An arginine stands on a loop at this site, near a patch of leucine, valine and phenylalanine and a helix bearing glutamates. It belongs to the target, a tyrosine specific protein phosphatases domain-containing protein from the DPANN group, for which a 74-residue minibinder was changed one residue at a time.

Target sequence: MDLEILSLLEACEYRPKNRTYALRIASPKHLYESPVFDLVNSPLYTIVTYAFEDENPPRLYHSLTESLAKQILTDFKDRGLDQDTLLVHCSRGQNRSPAVGMALNDIFGLGYDRKVLKQKFPEANWHVYRRLLEVSKAI

Starting binder: MEEFERRLEEAARANDPEAFLEILAAFFVQVGDARAIIEVLRALYRQARSPEMRRFIKELISLFEDYDERRRRQ

The two are predicted to dock like this:
């Protein structure tokens, strides 16, 4: 499975070459209400969209909740593992999407070296990463 | 002043982020250069009256700066 960890602008120009599970971290809401930031219209996409803020330490109602983390993991297990590419993006591509990509890699054994990913994305949100790992142990 | 830049300035004065985004997207398609977009956004940031519009423009600057940096690493 190919792993693409992108910013919003990179994701908008991305053209899938194979079956692609596109995990969108669509926050702040005002950017994603416009069709300007829609992904390319392609039958190769399976698009899932979530919203949570990039806060460290997290606030109760803006950050990744346990319930939302469970939904992300369940959706990926049920619909993502059969795809050829995992695309994960947030707005800047530096904090939330790297954390989700690294967590899915470690939880589901996608085969990427954790040290290499951490060096590429040193600003990954560790609260997001740890929340996903903790929730994965309860599933 | 180019037509896109004038329209962006008008949308910013009107505190209309939806119109601003539509114009900005058309401008970026035309120019194809994130650095040119960043320069215009920085000028508009300095002129913006509304705290909400200033924050919005700053968010957009960050998006294009990250995009430009990542492209140069590839």
């Amino acid at each position: 499975m190919d792993l693409e960890i992108l910013s919003l602008l990179e994701a908008c120009e991305y053209r899938p070459k194979n079956r692609t599970y596109a995990l969108r971290i669509a926050s702040p809401k005002h950017l994603y209400e416009s069709p300007v930031f829609d992904l390319v219209n392609s039958p190769l996409y399976t698009i899932v969209t979530y919203a949570f803020e990039d806060e460290n330490p997290p606030r109760l109602y803006h950050s990744l909740t346990e319930s939302l983390a469970k939904q992300i993991l369940t959706d990926f297990k049920d619909r993502g593992l059969d795809q050829d590419t995992l695309l994960v993006h947030c707005s800047r591509g530096q904090n939330r999407s790297p954390a989700v990509g690294m967590a899915l890699n470690d939880i589901f054994g996608l085969g990427y070296d954790r040290k290499v990913l951490k060096q590429k994305f040193p600003e990954a949100n560790w609260h997001v990463y740890r929340r996903l790992l903790e929730v994965s142990k309860a599933i | 002043m180019e037509e896109f830049e004038r329209r962006l300035e008008e949308a910013a004065r009107a505190n209309d982020p939806e119109a601003f985004l539509e114009i900005l997207a058309a401008f970026f398609v035309q120019v194809g250069d994130a650095r040119a977009i960043i320069e215009v956004l920085r000028a508009l940031y300095r002129q913006a009256r509304s705290p909400e519009m200033r924050r919005f423009i700053k968010e957009l600057i960050s998006l294009f700066e990250d995009y430009d940096e990542r492209r140069r690493r590839q």

All structures and binding outcomes here came from computation, and none was measured.

In the starting model, that arginine, target R92, formed a salt bridge with D66 on the binder's helix 4. Along this helix, F56 and E59 met target H30, L63 lay against target S91, and F64 and Y67 covered target L9. Binder R70 and R71 paired with target E10 and E13, respectively. From helix 2, binder L21 touched target F37 and A25 touched target V36.

## Round 1: F56->L

With F56->L, the complex was predicted to be more stable than the starting one. The phenylalanine had rested against target H30 and L31, whereas the smaller leucine only grazed L31. Reduced contact does not itself explain the gain, though a compact hydrophobic residue may have fitted more easily. The change was kept.

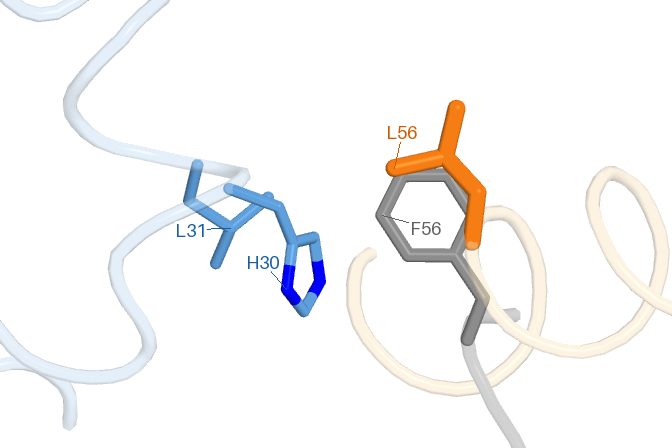
F56->L near target H30 and L31, with the old side chain gray, the new one orange and target residues blue. Each close-up shows one of several predicted models, with close polar atoms joined by dashes; the description keeps to bonds found in a majority of the models.

## Round 2: L56->Q

Predicted binding after L56->Q was greatly reduced, and leucine stayed. Although leucine had made only faint contact with target L31, the glutamine variant could not be placed reliably on the target. Hydrophobicity here may have supported the binder's own packing.

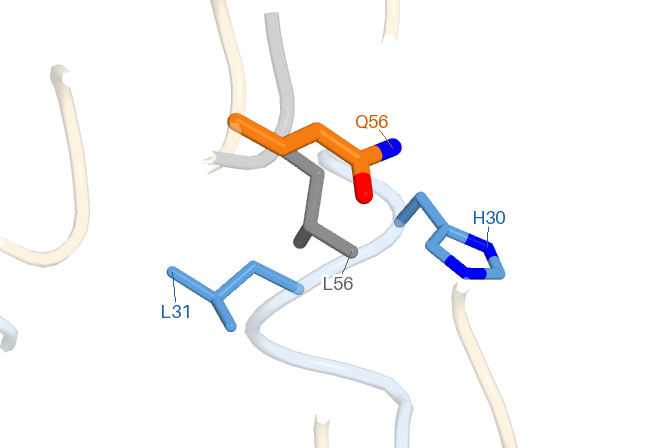
L56->Q beside target H30 and L31.

## Round 3: A25->M

The A25->M variant was expected to bind more strongly than the best design so far. On helix 2, alanine had reached only target V36, while methionine also reached L9. Its longer, flexible side chain plausibly filled space over this hydrophobic patch. M25 was carried forward with L56.

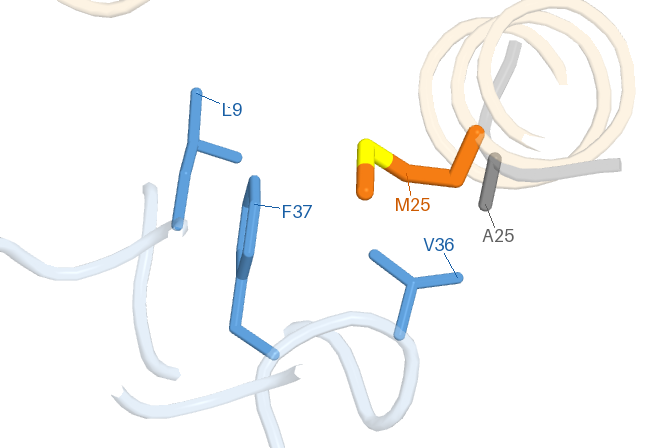
A25->M with target L9, V36 and F37.

## Round 4: E59->Y

As modelled, the E59->Y variant bound far less strongly than the best design so far. Glutamate had touched and hydrogen-bonded to target H30; tyrosine made those contacts with target S91 instead. The exchange alone hardly explains so large a loss, but removing the negative charge may have mattered. E59 remained.

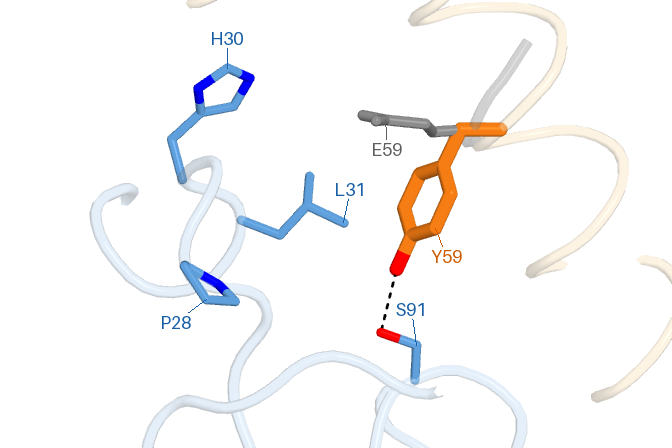
E59->Y among target P28, H30, L31 and S91.

## Round 5: R70->L

Relative to the best design so far, R70->L was predicted to bind about the same. Leucine still lay against target E10 and G93, but lost arginine's salt bridge to E10 and its hydrogen bonds to the backbone of target I5 and G93. Meanwhile, binder D66, E69 and R73 gained hydrogen bonds to target Q94, perhaps compensating. The change was not adopted.

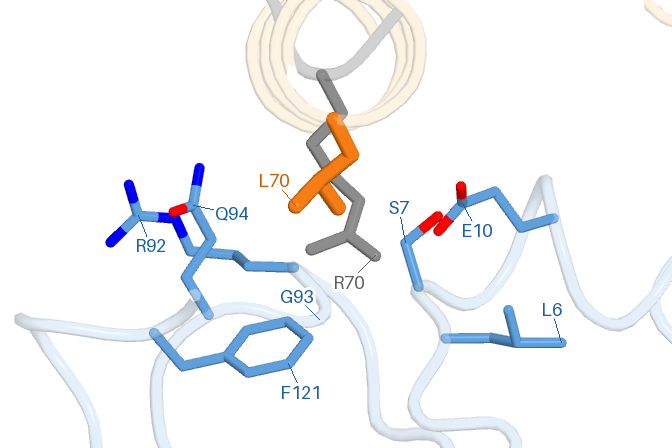
R70->L with nearby target residues, including E10, G93 and Q94.

## Round 6: F64->N

The computed effect of F64->N was much weaker binding. Phenylalanine had pressed against target L9, and with asparagine no dependable arrangement of the complex emerged. A small polar amide was probably a poor substitute for a ring covering a hydrophobic side chain. F64 was retained.

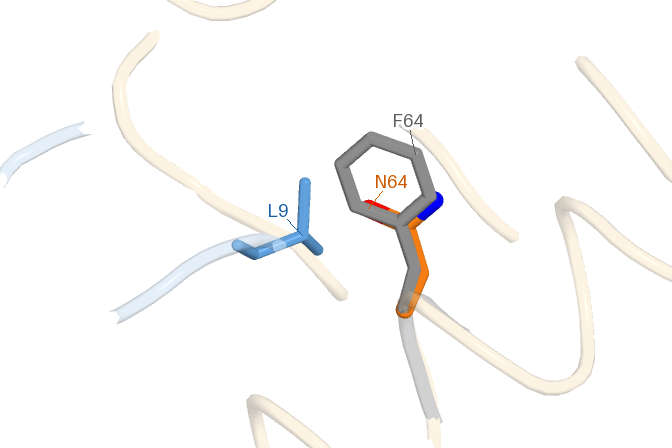
F64->N near target L9, with the variant laid onto the earlier design's pose.

## Round 7: D66->L

Once the binder acquired D66->L, the modelled complex was less stable, so aspartate stayed. Leucine preserved the contact with target R92 but not the salt bridge. Because charge and size changed together, this round could not separate the lost pairing from possible crowding by a larger side chain.

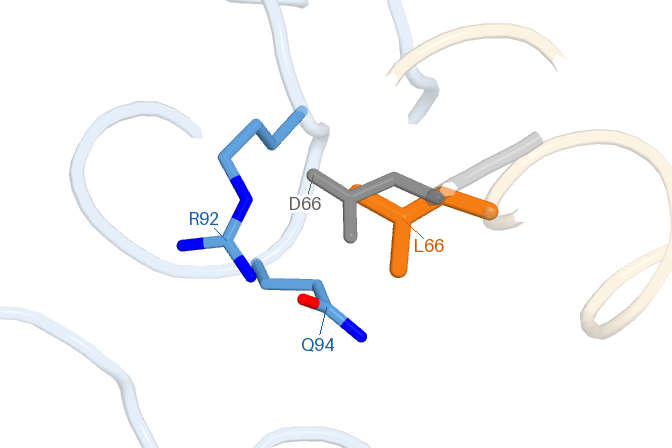
D66->L beside target R92 and Q94.

## Round 8: L63->I

Binding after L63->I was essentially unchanged in the prediction. Leucine had contacted target L8 and S91, while isoleucine contacted L9 and S91. The position seemed to tolerate different branching when size and hydrophobicity were preserved. L63 stayed in place.

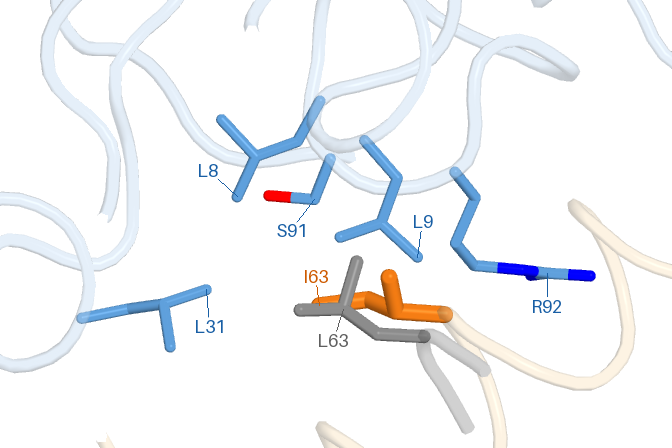
L63->I among target L8, L9, L31, S91 and R92.

## Round 9: M53->N

The M53->N variant was expected to show weaker binding than the best design so far and was set aside. Neither residue at this helix 4 position touched the target consistently, so the contacts offer no explanation. An effect on the binder's own fold was possible.

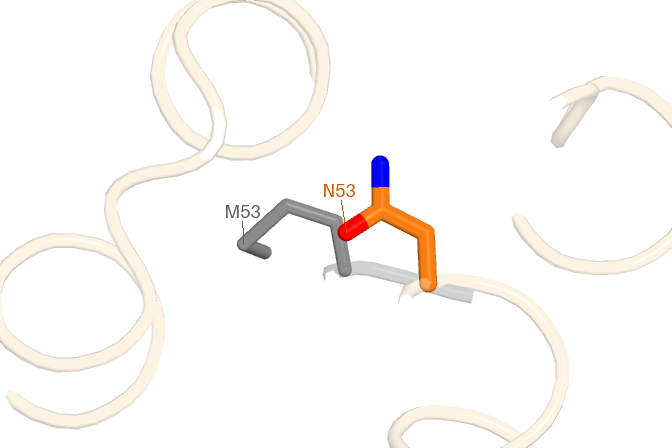
M53->N, with no target residue close enough to be drawn.

## Round 10: D66->A

By prediction, the D66->A variant bound far more strongly than the best design so far. Alanine gave up the salt bridge but still sat against target R92. Binder S62 now hydrogen-bonded to R92, including through backbone, and binder E69 gained a hydrogen bond to target Q94.

A small side chain may have let helix 4 settle against the target loop so that its neighbors could engage. Leucine had also removed the charge, which suggests that its bulk was the trouble in round 7. A66 joined L56 and M25.

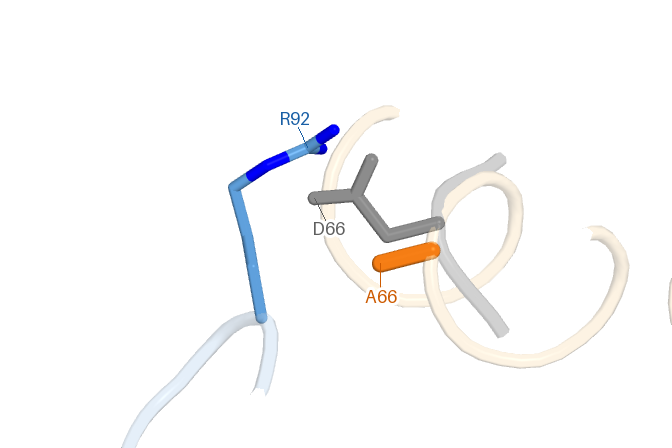
D66->A next to target R92.

## Round 11: A66->Q

Compared with the best design so far, A66->Q was predicted to bind far worse. Glutamine maintained contact with target R92 and added a hydrogen bond to target Q94, but the backbone hydrogen bond between binder S62 and R92 disappeared, as did binder E69's bond to Q94. This again suggested limited room at position 66, and alanine was kept.

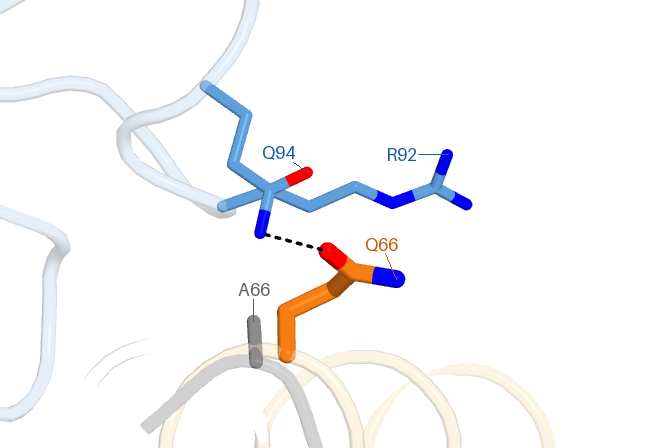
A66->Q with target R92 and Q94.

## Round 12: E69->D

The expected effect of E69->D was neither stronger nor weaker binding. Glutamate had hydrogen-bonded to target Q94, which the shorter aspartate scarcely reached. That bond therefore seemed to contribute little alone, at least while the negative charge remained. E69 was left as it was.

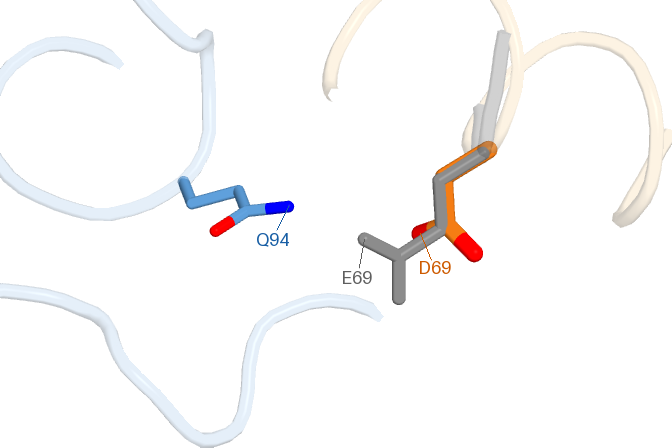
E69->D near target Q94.

## Round 13: Y67->K

With Y67->K, the complex was computed to be far less stable. Tyrosine had spread across target L9, E10 and E13 and hydrogen-bonded to E13; the lysine variant had no convincing placement. A positive charge might look suitable beside glutamates, but it apparently could not replace a broad ring with a hydroxyl at its tip. Y67 stayed.

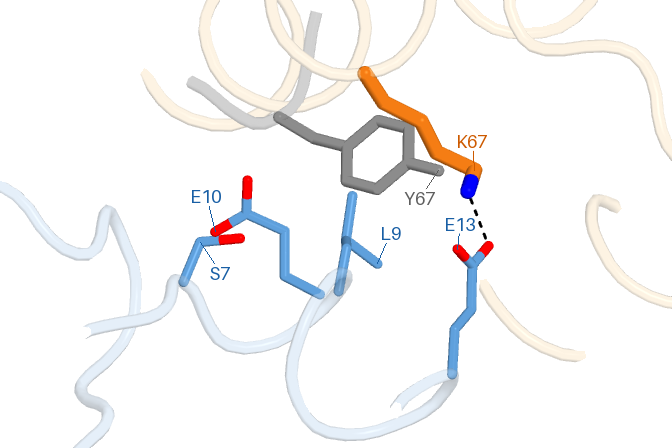
Y67->K alongside target S7, L9, E10 and E13.

## Round 14: M25->W

Modelled binding after M25->W was reduced. Tryptophan kept methionine's contacts with target L9 and V36 and added target C12, so lost contact was not the explanation. Its large, rigid ring may have fitted the patch less comfortably than a flexible chain. Methionine was retained.

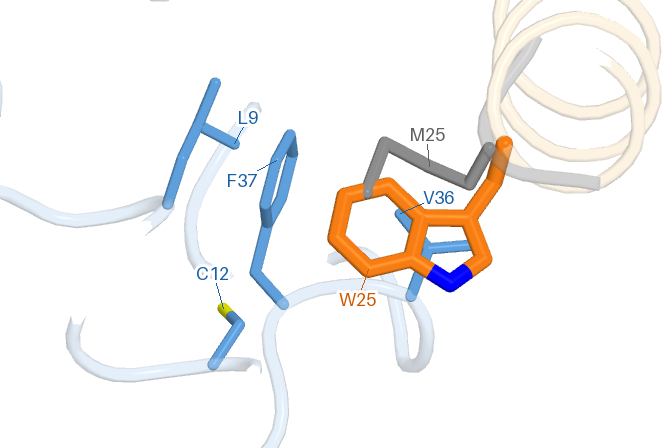
M25->W with target L9, C12, V36 and F37.

## Round 15: R71->A

The R71->A variant was predicted to show much weaker binding than the best design so far. Alanine could not supply arginine's salt bridge to target E13, and the binder's position became uncertain. That charge pair may have secured the end of helix 4. The change was discarded.

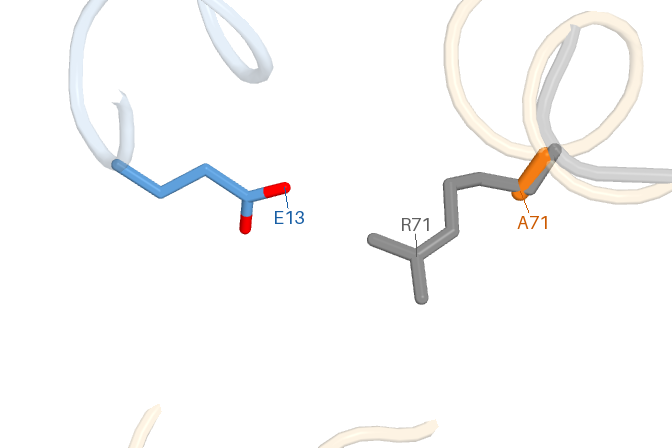
R71->A near target E13, with the variant laid onto the earlier design's pose.

## Round 16: E59->V

In the model, the E59->V variant bound far less strongly than the best design so far. By now glutamate only brushed target H30 and L31. With valine the binder sat differently, bringing position 59 against target L9 and E13. Glutamate's faint contacts do not explain the loss, though both valine and tyrosine may have removed a charge that helped orient the binder. E59 was kept.

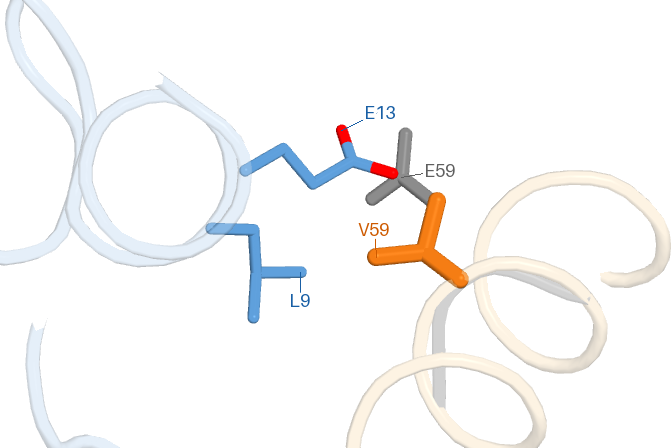
E59->V with target L9 and E13, the old binder laid onto the new pose.

## Round 17: S62->P

Against the best design so far, S62->P was expected to bind much worse. Serine had hydrogen-bonded to target R92, and the proline variant gave no trustworthy bound structure. Proline lacks both a hydroxyl and a backbone NH, so it may have disrupted helix 4 as well as the local bonding. Serine remained.

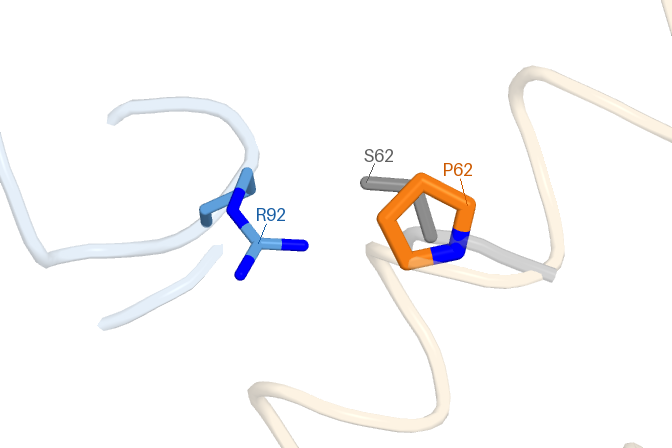
S62->P near target R92, with the variant laid onto the earlier design's pose.

## Round 18: L63->Q

The predicted effect of L63->Q was far weaker binding. Leucine had by now nestled among target L8, L9, F37 and S91, whereas glutamine offered just a hydrogen bond to S91. The binder shifted and its M25 reached target F37, but its S62 lost the backbone hydrogen bond with target R92 and its E69 lost the bond to target Q94. An amide probably suited this largely hydrophobic spot poorly, and the change was dropped.

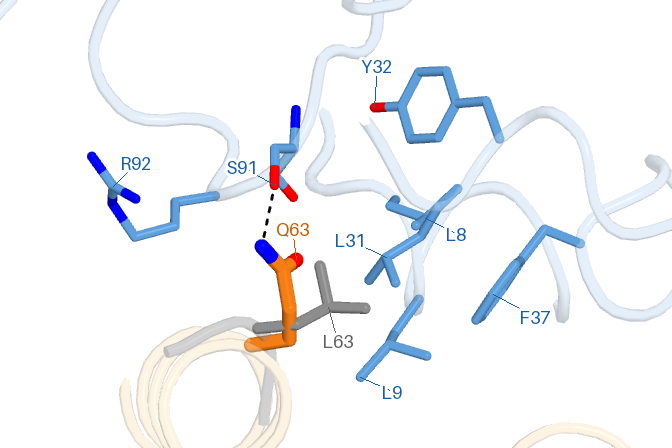
L63->Q among target residues including L8, L9, F37, S91 and R92.

## The resulting design

The best design overall combined F56->L, A25->M and D66->A. It was predicted to bind far better than the start, and its interface was modelled with confidence.

Final binder: MEEFERRLEEAARANDPEAFLEILMAFFVQVGDARAIIEVLRALYRQARSPEMRRLIKELISLFEAYDERRRRQ

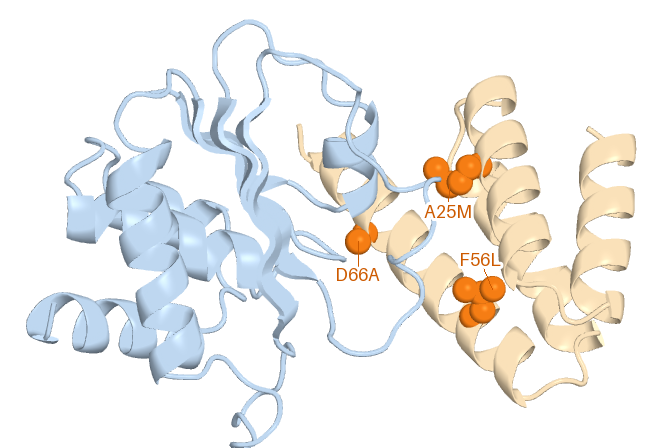
The whole final complex, with the target pale blue, the binder pale orange and side chains that differ from the start as orange spheres.

## What this target wants

The predictions favored hydrophobic cover over target L8, L9, V36 and F37. On the binder, that meant leucine or isoleucine at 63, phenylalanine at 64 and flexible methionine at 25, alongside the untested L21. Toward target E10 and E13, they favored tyrosine at 67 and arginine at 71, while position 70 accepted either arginine or leucine.

Beside target R92, the preference was for small alanine at binder position 66, even at the cost of a salt bridge, with S62 available for hydrogen bonding. Either acidic residue served at 69. Leucine at 56, glutamate at 59 and methionine at 53 were also preferred despite little or no target contact.

The predictions argued against polar amides at 53, 56, 63 and 64, larger residues at 66, tryptophan at 25, tyrosine or valine at 59, proline at 62, lysine at 67 and alanine at 71.